Engineer: The surface to cover runs from the target's N-terminal helix across neighbouring strands and loops. The target is a bacterial Peptidase S24/S26A/S26B/S26C domain-containing protein, and the design is a 72-residue minibinder.

Target: MSWVKDAINNLQAGGAAQVRPVGGSMRGRIESGQLVTISPISADAVKIDDVVFIRWKGNYILHIVRDISDDRFLIGNNIGKINGWADRTNVLGVVTAVED

Starting binder: RKLSKRGRGAFEMYVNDFKRDGKEAINDLIGMLEFDAPKVAEKLKDKFLSIKNEEDFKKVLLELLEAVGLFQ

Predicted structure:
């Protein structure tokens, strides 16, 4: 079971999860290899500019909420790319800490 | 050349994932890379999908960690 499944299980149980994501798309917010803490969140508590752990097109990503409209979140990375609108029920957690 | 502190942490996490879950861990890593580092994913996807054992995984993982700047 990968860290993704462990994170989902921990978040559904009300606990936190940790991961060290790699890639450049979140630079300025999350640098590659930083220890990221993901915490449970109600979709109602998600705010613009939060980094969310979200299911997107069959994958799980850590991207930024750029806008909120109706029951959906516009998500994108930190290097200028927008993924698109995601159903708010696809949000699994929110980043609450980024550390080395 | 040596892995940075962040690089060592990432290396340990992804090796542990692979040891537990094999191909599923590889597929999850590729899936995240396609969104977070798509050019790196394009370069390394076939190498990751060809992995047969832990030693192969570690080699390709080190290429990934170098490509994302985690060596000193």

Analyst: The structures and outcomes here are all predictions, with no binding measurements behind them. The binder's first helix lies along the target's N-terminus and its Val19 to Val22 stretch. The second reaches the target's Gly24, Ser25, Ile61 and His63, while the binder's C-terminal end rests near target Ser32. Each variant is compared with the parent sequence, the best design so far, and only an improvement replaces it.

Engineer: True or false: tyrosine 14 to tryptophan makes this a weaker binder.

Analyst: False; predicted binding barely shifts. The new ring on the first helix rests against target Trp3 instead of Val22, but both residues hydrogen-bond to the backbone of target Arg20, which may explain the tolerance.

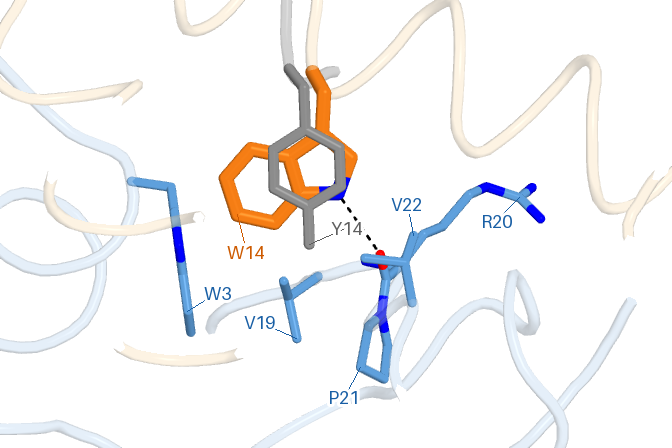
Tyrosine 14 to tryptophan, with the old side chain gray, the new one orange, and target Trp3, Arg20 and Val22 among the residues in blue. Only one of the repeated predictions is pictured each time, with dashes for its possible hydrogen bonds; the text counts only contacts that most of the models share.

Engineer: How does the glycine 9 to alanine variant fare against the parent sequence?

Analyst: About equally, in the predictions. The added methyl on the first helix turns a glancing contact with target Arg20 into packing, without evident benefit.

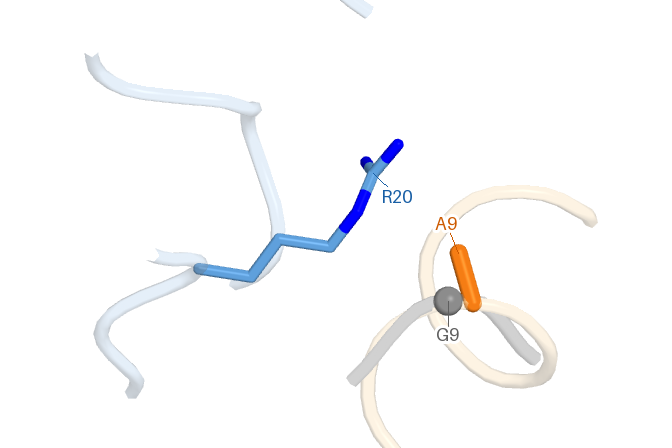
Glycine 9 to alanine beside target Arg20.

Engineer: So if I introduce alanine 10 to arginine, aspartate 36 to phenylalanine and leucine 70 to tyrosine, does binding go down?

Analyst: Yes, predicted binding drops sharply. On the second helix, Phe36 trades aspartate's hydrogen bonds to target Gly24, Ser25 and His63 for nonpolar contact with Pro21, Ile30 and Leu62. Binder Arg10 bonds to the backbone of target Arg20 and Pro21, and Tyr70, in the tail, moves from target Ser32 and Gly33 to Val22. The binder shifts, and its Arg6 loses a salt bridge to target Asp100. No single mutation can be blamed.

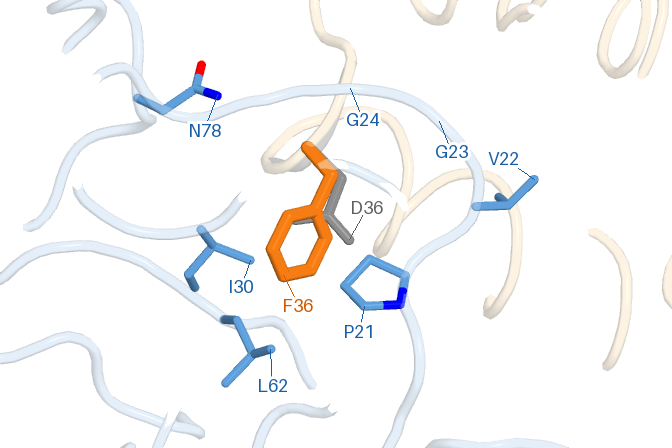
Aspartate 36 to phenylalanine near target Pro21, Ile30 and Leu62, with the old binder overlaid on the new pose.

Engineer: Would asparagine 16 to glutamate hurt the binder's grip?

Analyst: No, binding is expected to hold steady. Neither residue at this first-helix position makes lasting contact with the target.

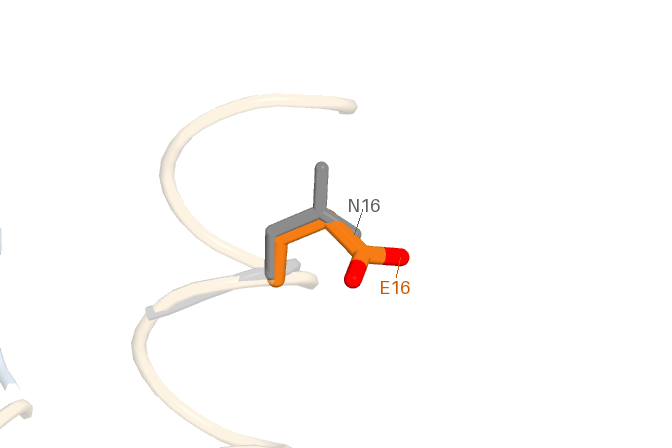
Asparagine 16 to glutamate, with no target residue near enough to draw.

Engineer: Could aspartate 17 to threonine, arginine 20 to methionine and alanine 25 to arginine give a tighter hold?

Analyst: No, the predicted hold is looser. On the first helix, Thr17 still touches target Ser2 but loses the packing and backbone hydrogen bond with Trp3, and Met20 gives up a salt bridge to target Asp6. Arg25 bridges to that aspartate from the second helix, but binder Asp21 lets go of target Met1 and Ser2. The losses around the target's N-terminus probably outweigh the gains.

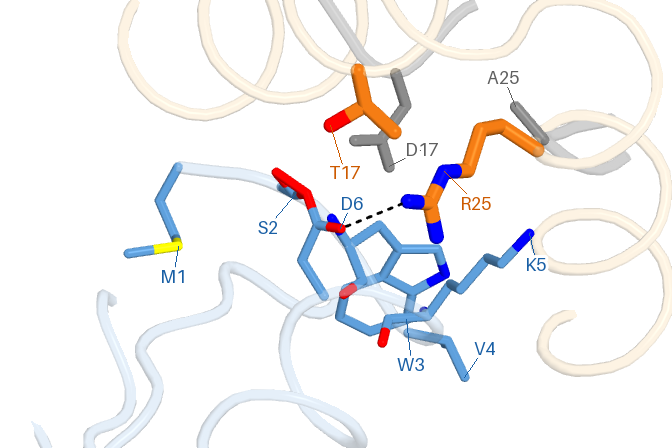
Aspartate 17 to threonine and alanine 25 to arginine beside target Met1 through Asp6.

Engineer: True or false: aspartate 17 to asparagine, aspartate 36 to isoleucine and leucine 70 to phenylalanine together weaken binding.

Analyst: True, it is predicted to become far weaker. The original residues engage the target's N-terminus, its Gly24 and Ser25 loop, and Ser32, respectively. The variant cannot be placed reliably on the target, so there are no new contacts to interpret.

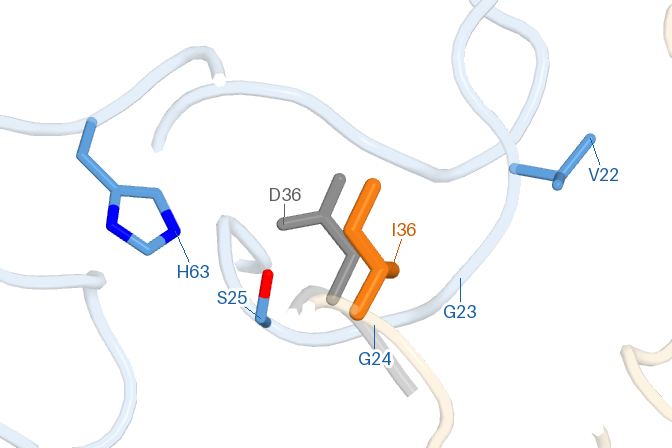
Aspartate 36 to isoleucine with target Gly24, Ser25 and His63.

Engineer: How does alanine 10 to glycine fare?

Analyst: Worse, by prediction. Alanine brushes target Arg20 and Val22, whereas glycine brushes only Arg20. That small loss may matter, and glycine's flexibility may also destabilize the first helix.

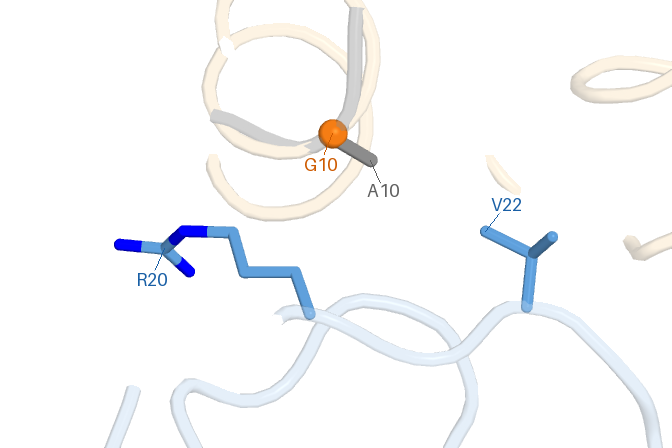
Alanine 10 to glycine near target Arg20 and Val22.

Engineer: If I introduce glycine 31 to lysine, does binding go down?

Analyst: No, predicted binding goes up, and Lys31 joins the parent sequence. Glycine hardly reaches target Asn59, while lysine extends from the second helix to hydrogen-bond with the backbone of target Gly58. Binder Met13 and Tyr14 also gain contact with target Trp3, and Asp36 rearranges its bonds to the target's loop. The benefit could come from the longer reach or from a steadier helix.

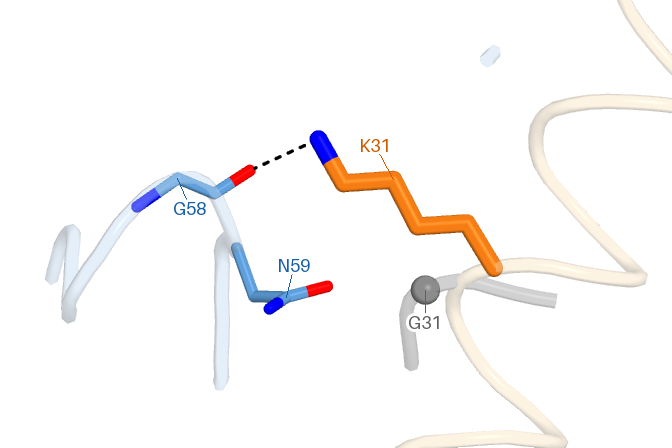
Glycine 31 to lysine beside target Gly58 and Asn59.

Engineer: Would the aspartate 56 to glutamate variant hurt the grip?

Analyst: No, modelled binding holds steady. This fourth-helix position keeps its charge and has no persistent target contact either way.

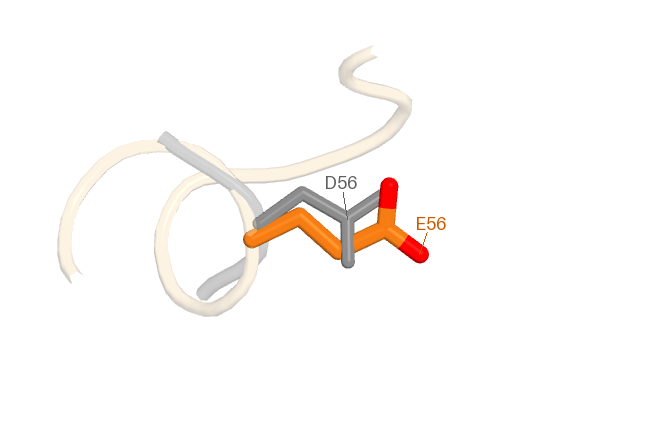
Aspartate 56 to glutamate, with no target residue within drawing range.

Engineer: Could alanine 10 to valine, phenylalanine 35 to glutamate and lysine 39 to glycine tighten the hold?

Analyst: Yes, the predicted hold is tighter, and all three are carried forward. Val10 nestles against target Arg20, Val22 and Gly33, which alanine only grazes. On the second helix, Glu35 gives up the ring's contacts with target Trp56 and Asn59, keeps Ile61 and His63, and adds a hydrogen bond to Asn83. Position 39, on the third helix, has no lasting contact before or after. Binder Lys31 swaps its bond to target Gly58 for packing against Asn59. Closer fit and the new hydrogen bond may both help, but their shares are unknown.

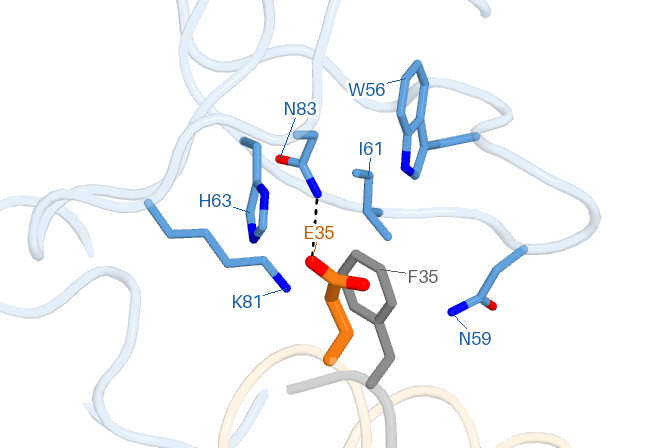
Phenylalanine 35 to glutamate among target Trp56, Ile61, His63 and Asn83.

Engineer: True or false: tyrosine 14 to leucine makes a weaker binder.

Analyst: True, far weaker in the predictions. Leucine loses the hydrogen bond to the backbone of target Arg20 and finds no stable replacement, while binder Asp36 loses its backbone pairing with target Gly24 and Ser25. Since tryptophan is tolerated in the earlier parent sequence, this position seems to need a large side chain that can donate a hydrogen bond.

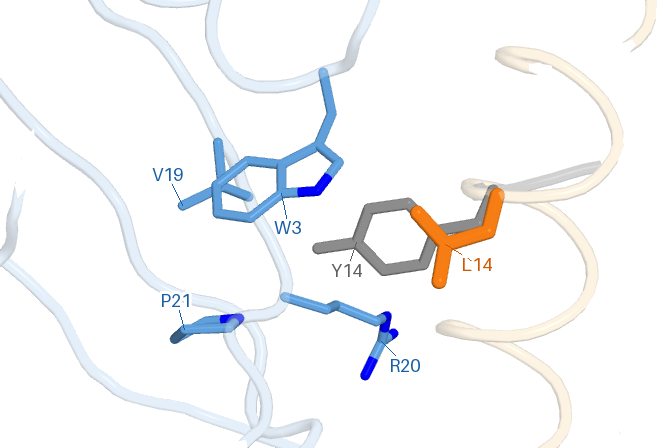
Tyrosine 14 to leucine near target Trp3, Val19, Arg20 and Pro21.

Engineer: How does arginine 6 to tryptophan compare with the parent sequence?

Analyst: It is predicted to fare far worse. From the first helix, tryptophan still covers target Gly33 and Gln34 and also touches Glu31 and Asp100, but the salt bridge to Asp100 is gone. Extra packing apparently cannot replace a positive charge at this acidic patch.

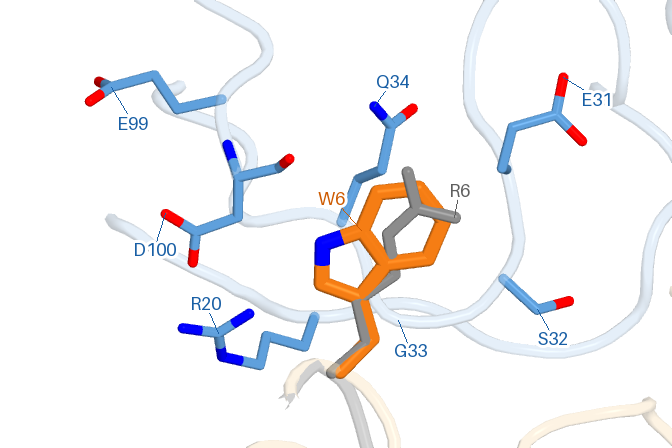
Arginine 6 to tryptophan with target Glu31, Gly33, Gln34 and Asp100.

Engineer: So if I change glutamate 35 to threonine, does binding go down?

Analyst: Yes, computed binding falls steeply. Threonine keeps target Ile61 but loses His63 and the hydrogen bond to Asn83. It is probably too short to span a site that both glutamate and phenylalanine reach across.

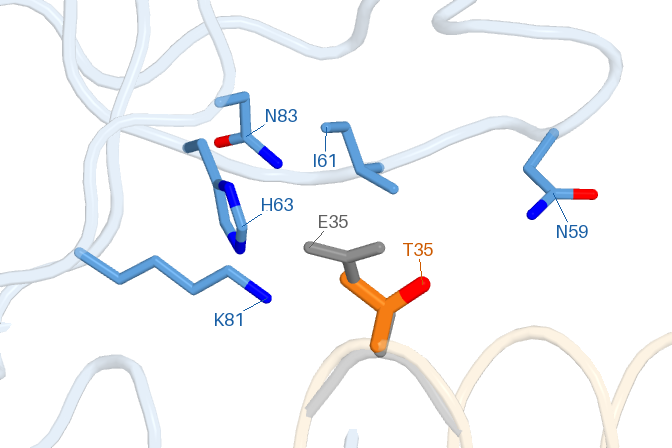
Glutamate 35 to threonine beside target Ile61, His63 and Asn83.

Engineer: Would alanine 25 to leucine hurt the binder's grip?

Analyst: No, binding is expected to stay level. Alanine skims target Ser2, and leucine skims both Ser2 and Trp3. Binder Asp17 loses its contacts there while Asp21 and Glu24 settle against target Ser2, perhaps compensating.

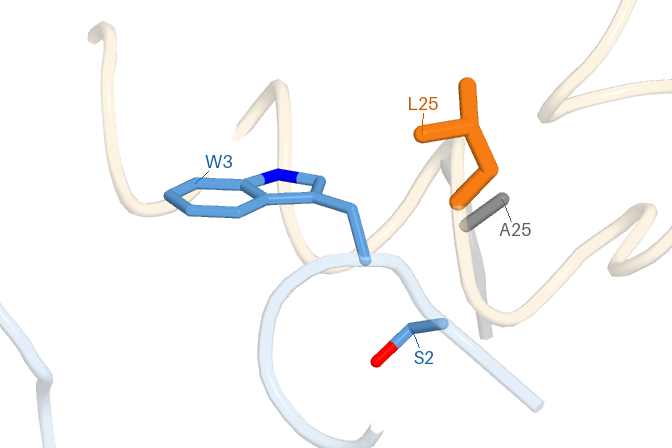
Alanine 25 to leucine near target Ser2 and Trp3.

Engineer: Could methionine 13 to tyrosine, aspartate 21 to asparagine and glutamate 35 to tryptophan give a tighter hold?

Analyst: No, the modelled hold is much looser. On the first helix, Tyr13 adds target Trp3 to its contacts with Val19 and Arg20, while Asn21 keeps the hydrogen bond to target Met1 but loses the one to Ser2. Trp35 lies against target Trp56 and Ile61, giving up His63 and Asn83. That echoes the threonine variant, though the combined mutations leave the cause uncertain.

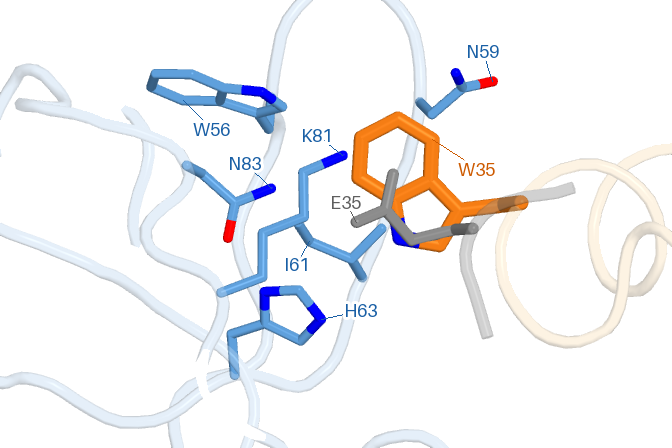
Glutamate 35 to tryptophan among target Trp56, Ile61, His63 and Asn83.

Engineer: True or false: leucine 33 to valine weakens binding.

Analyst: False; predicted binding hardly moves. Either side chain on the second helix only grazes target Val22, so little seems to be at stake, although contacts at the binder's C-terminal end rearrange.

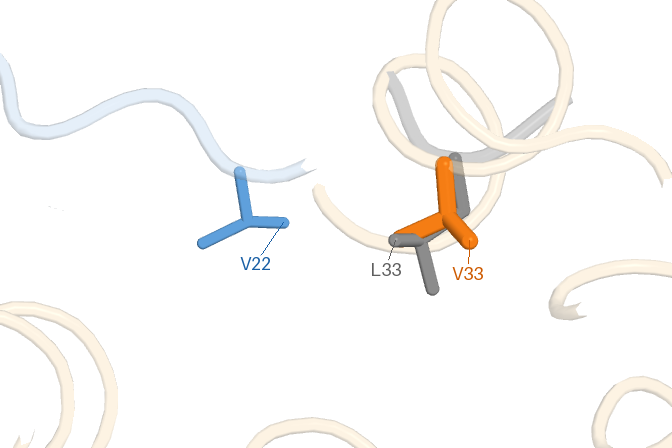
Leucine 33 to valine beside target Val22.

Engineer: Briefly, how does the aspartate 36 to lysine variant fare?

Analyst: Far worse, as computed. Lysine keeps the backbone pairing with target Gly24 and leans on Pro21 and Val22, but loses the hydrogen bonds to Ser25 and His63. A short, acidic hydrogen-bond acceptor seems to suit this site, consistent with the variants carrying phenylalanine or isoleucine here.

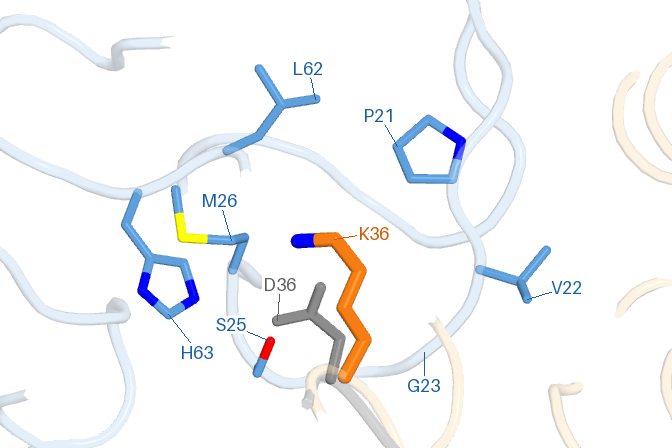
Aspartate 36 to lysine with target Pro21, Val22, Ser25 and His63.

Engineer: If I introduce glutamate 24 to aspartate, does binding go down?

Analyst: No, predicted binding holds steady. The shorter side chain on the second helix loses its packing and salt bridge with target Lys5 and only brushes Met1. The contacts do not explain why that costs so little.

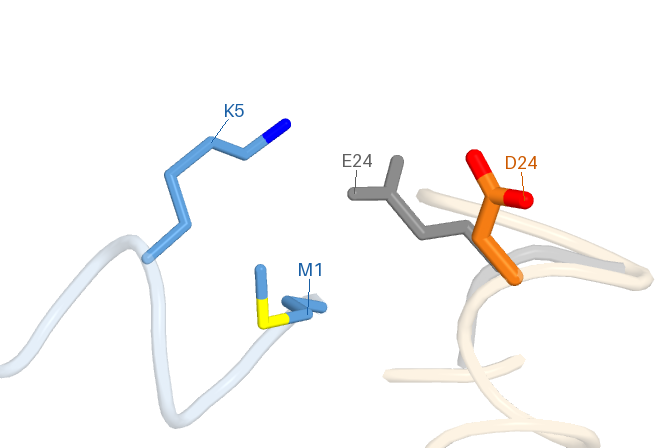
Glutamate 24 to aspartate near target Met1 and Lys5.

Engineer: Which design comes out best overall?

Analyst: The one combining alanine 10 to valine, glycine 31 to lysine, phenylalanine 35 to glutamate and lysine 39 to glycine. It is predicted to bind far better than the start, and its interface is modelled with confidence.

Final binder: RKLSKRGRGVFEMYVNDFKRDGKEAINDLIKMLEEDAPGVAEKLKDKFLSIKNEEDFKKVLLELLEAVGLFQ

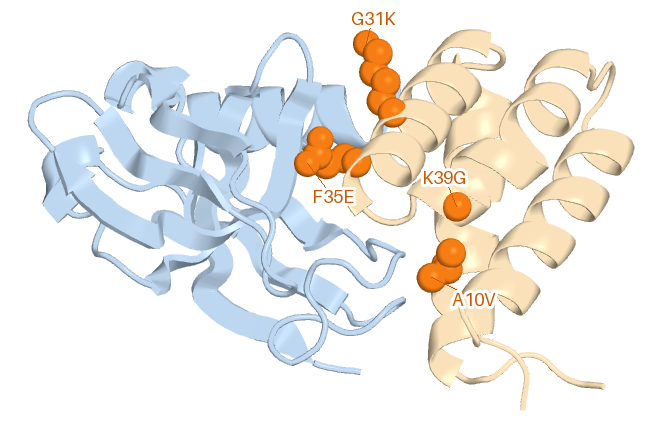
The whole final complex, with the target pale blue, the binder pale orange and side chains that differ from the start as orange spheres.

Engineer: What does this target want from a binder?

Analyst: The predictions favor well-placed polar groups at four binder positions. They are a positive charge at 6 for target Asp100, an aromatic hydrogen-bond donor at 14 for the backbone of target Arg20, glutamate at 35 to reach target His63 and Asn83, and aspartate at 36 for target Ser25 and His63. Around these, they favor lysine at 31 and, on evidence from combined mutations, valine at 10 and keeping the binder's Asp17 and Arg20. Binder positions 9, 16, 24, 25, 33 and 56 tolerate the single mutations tried.

They disfavor glycine at 10, leucine at 14, a short side chain at 35 and charge reversal at 36. They also weigh against replacing the key polar residues with bulky hydrophobic ones, even where that adds packing.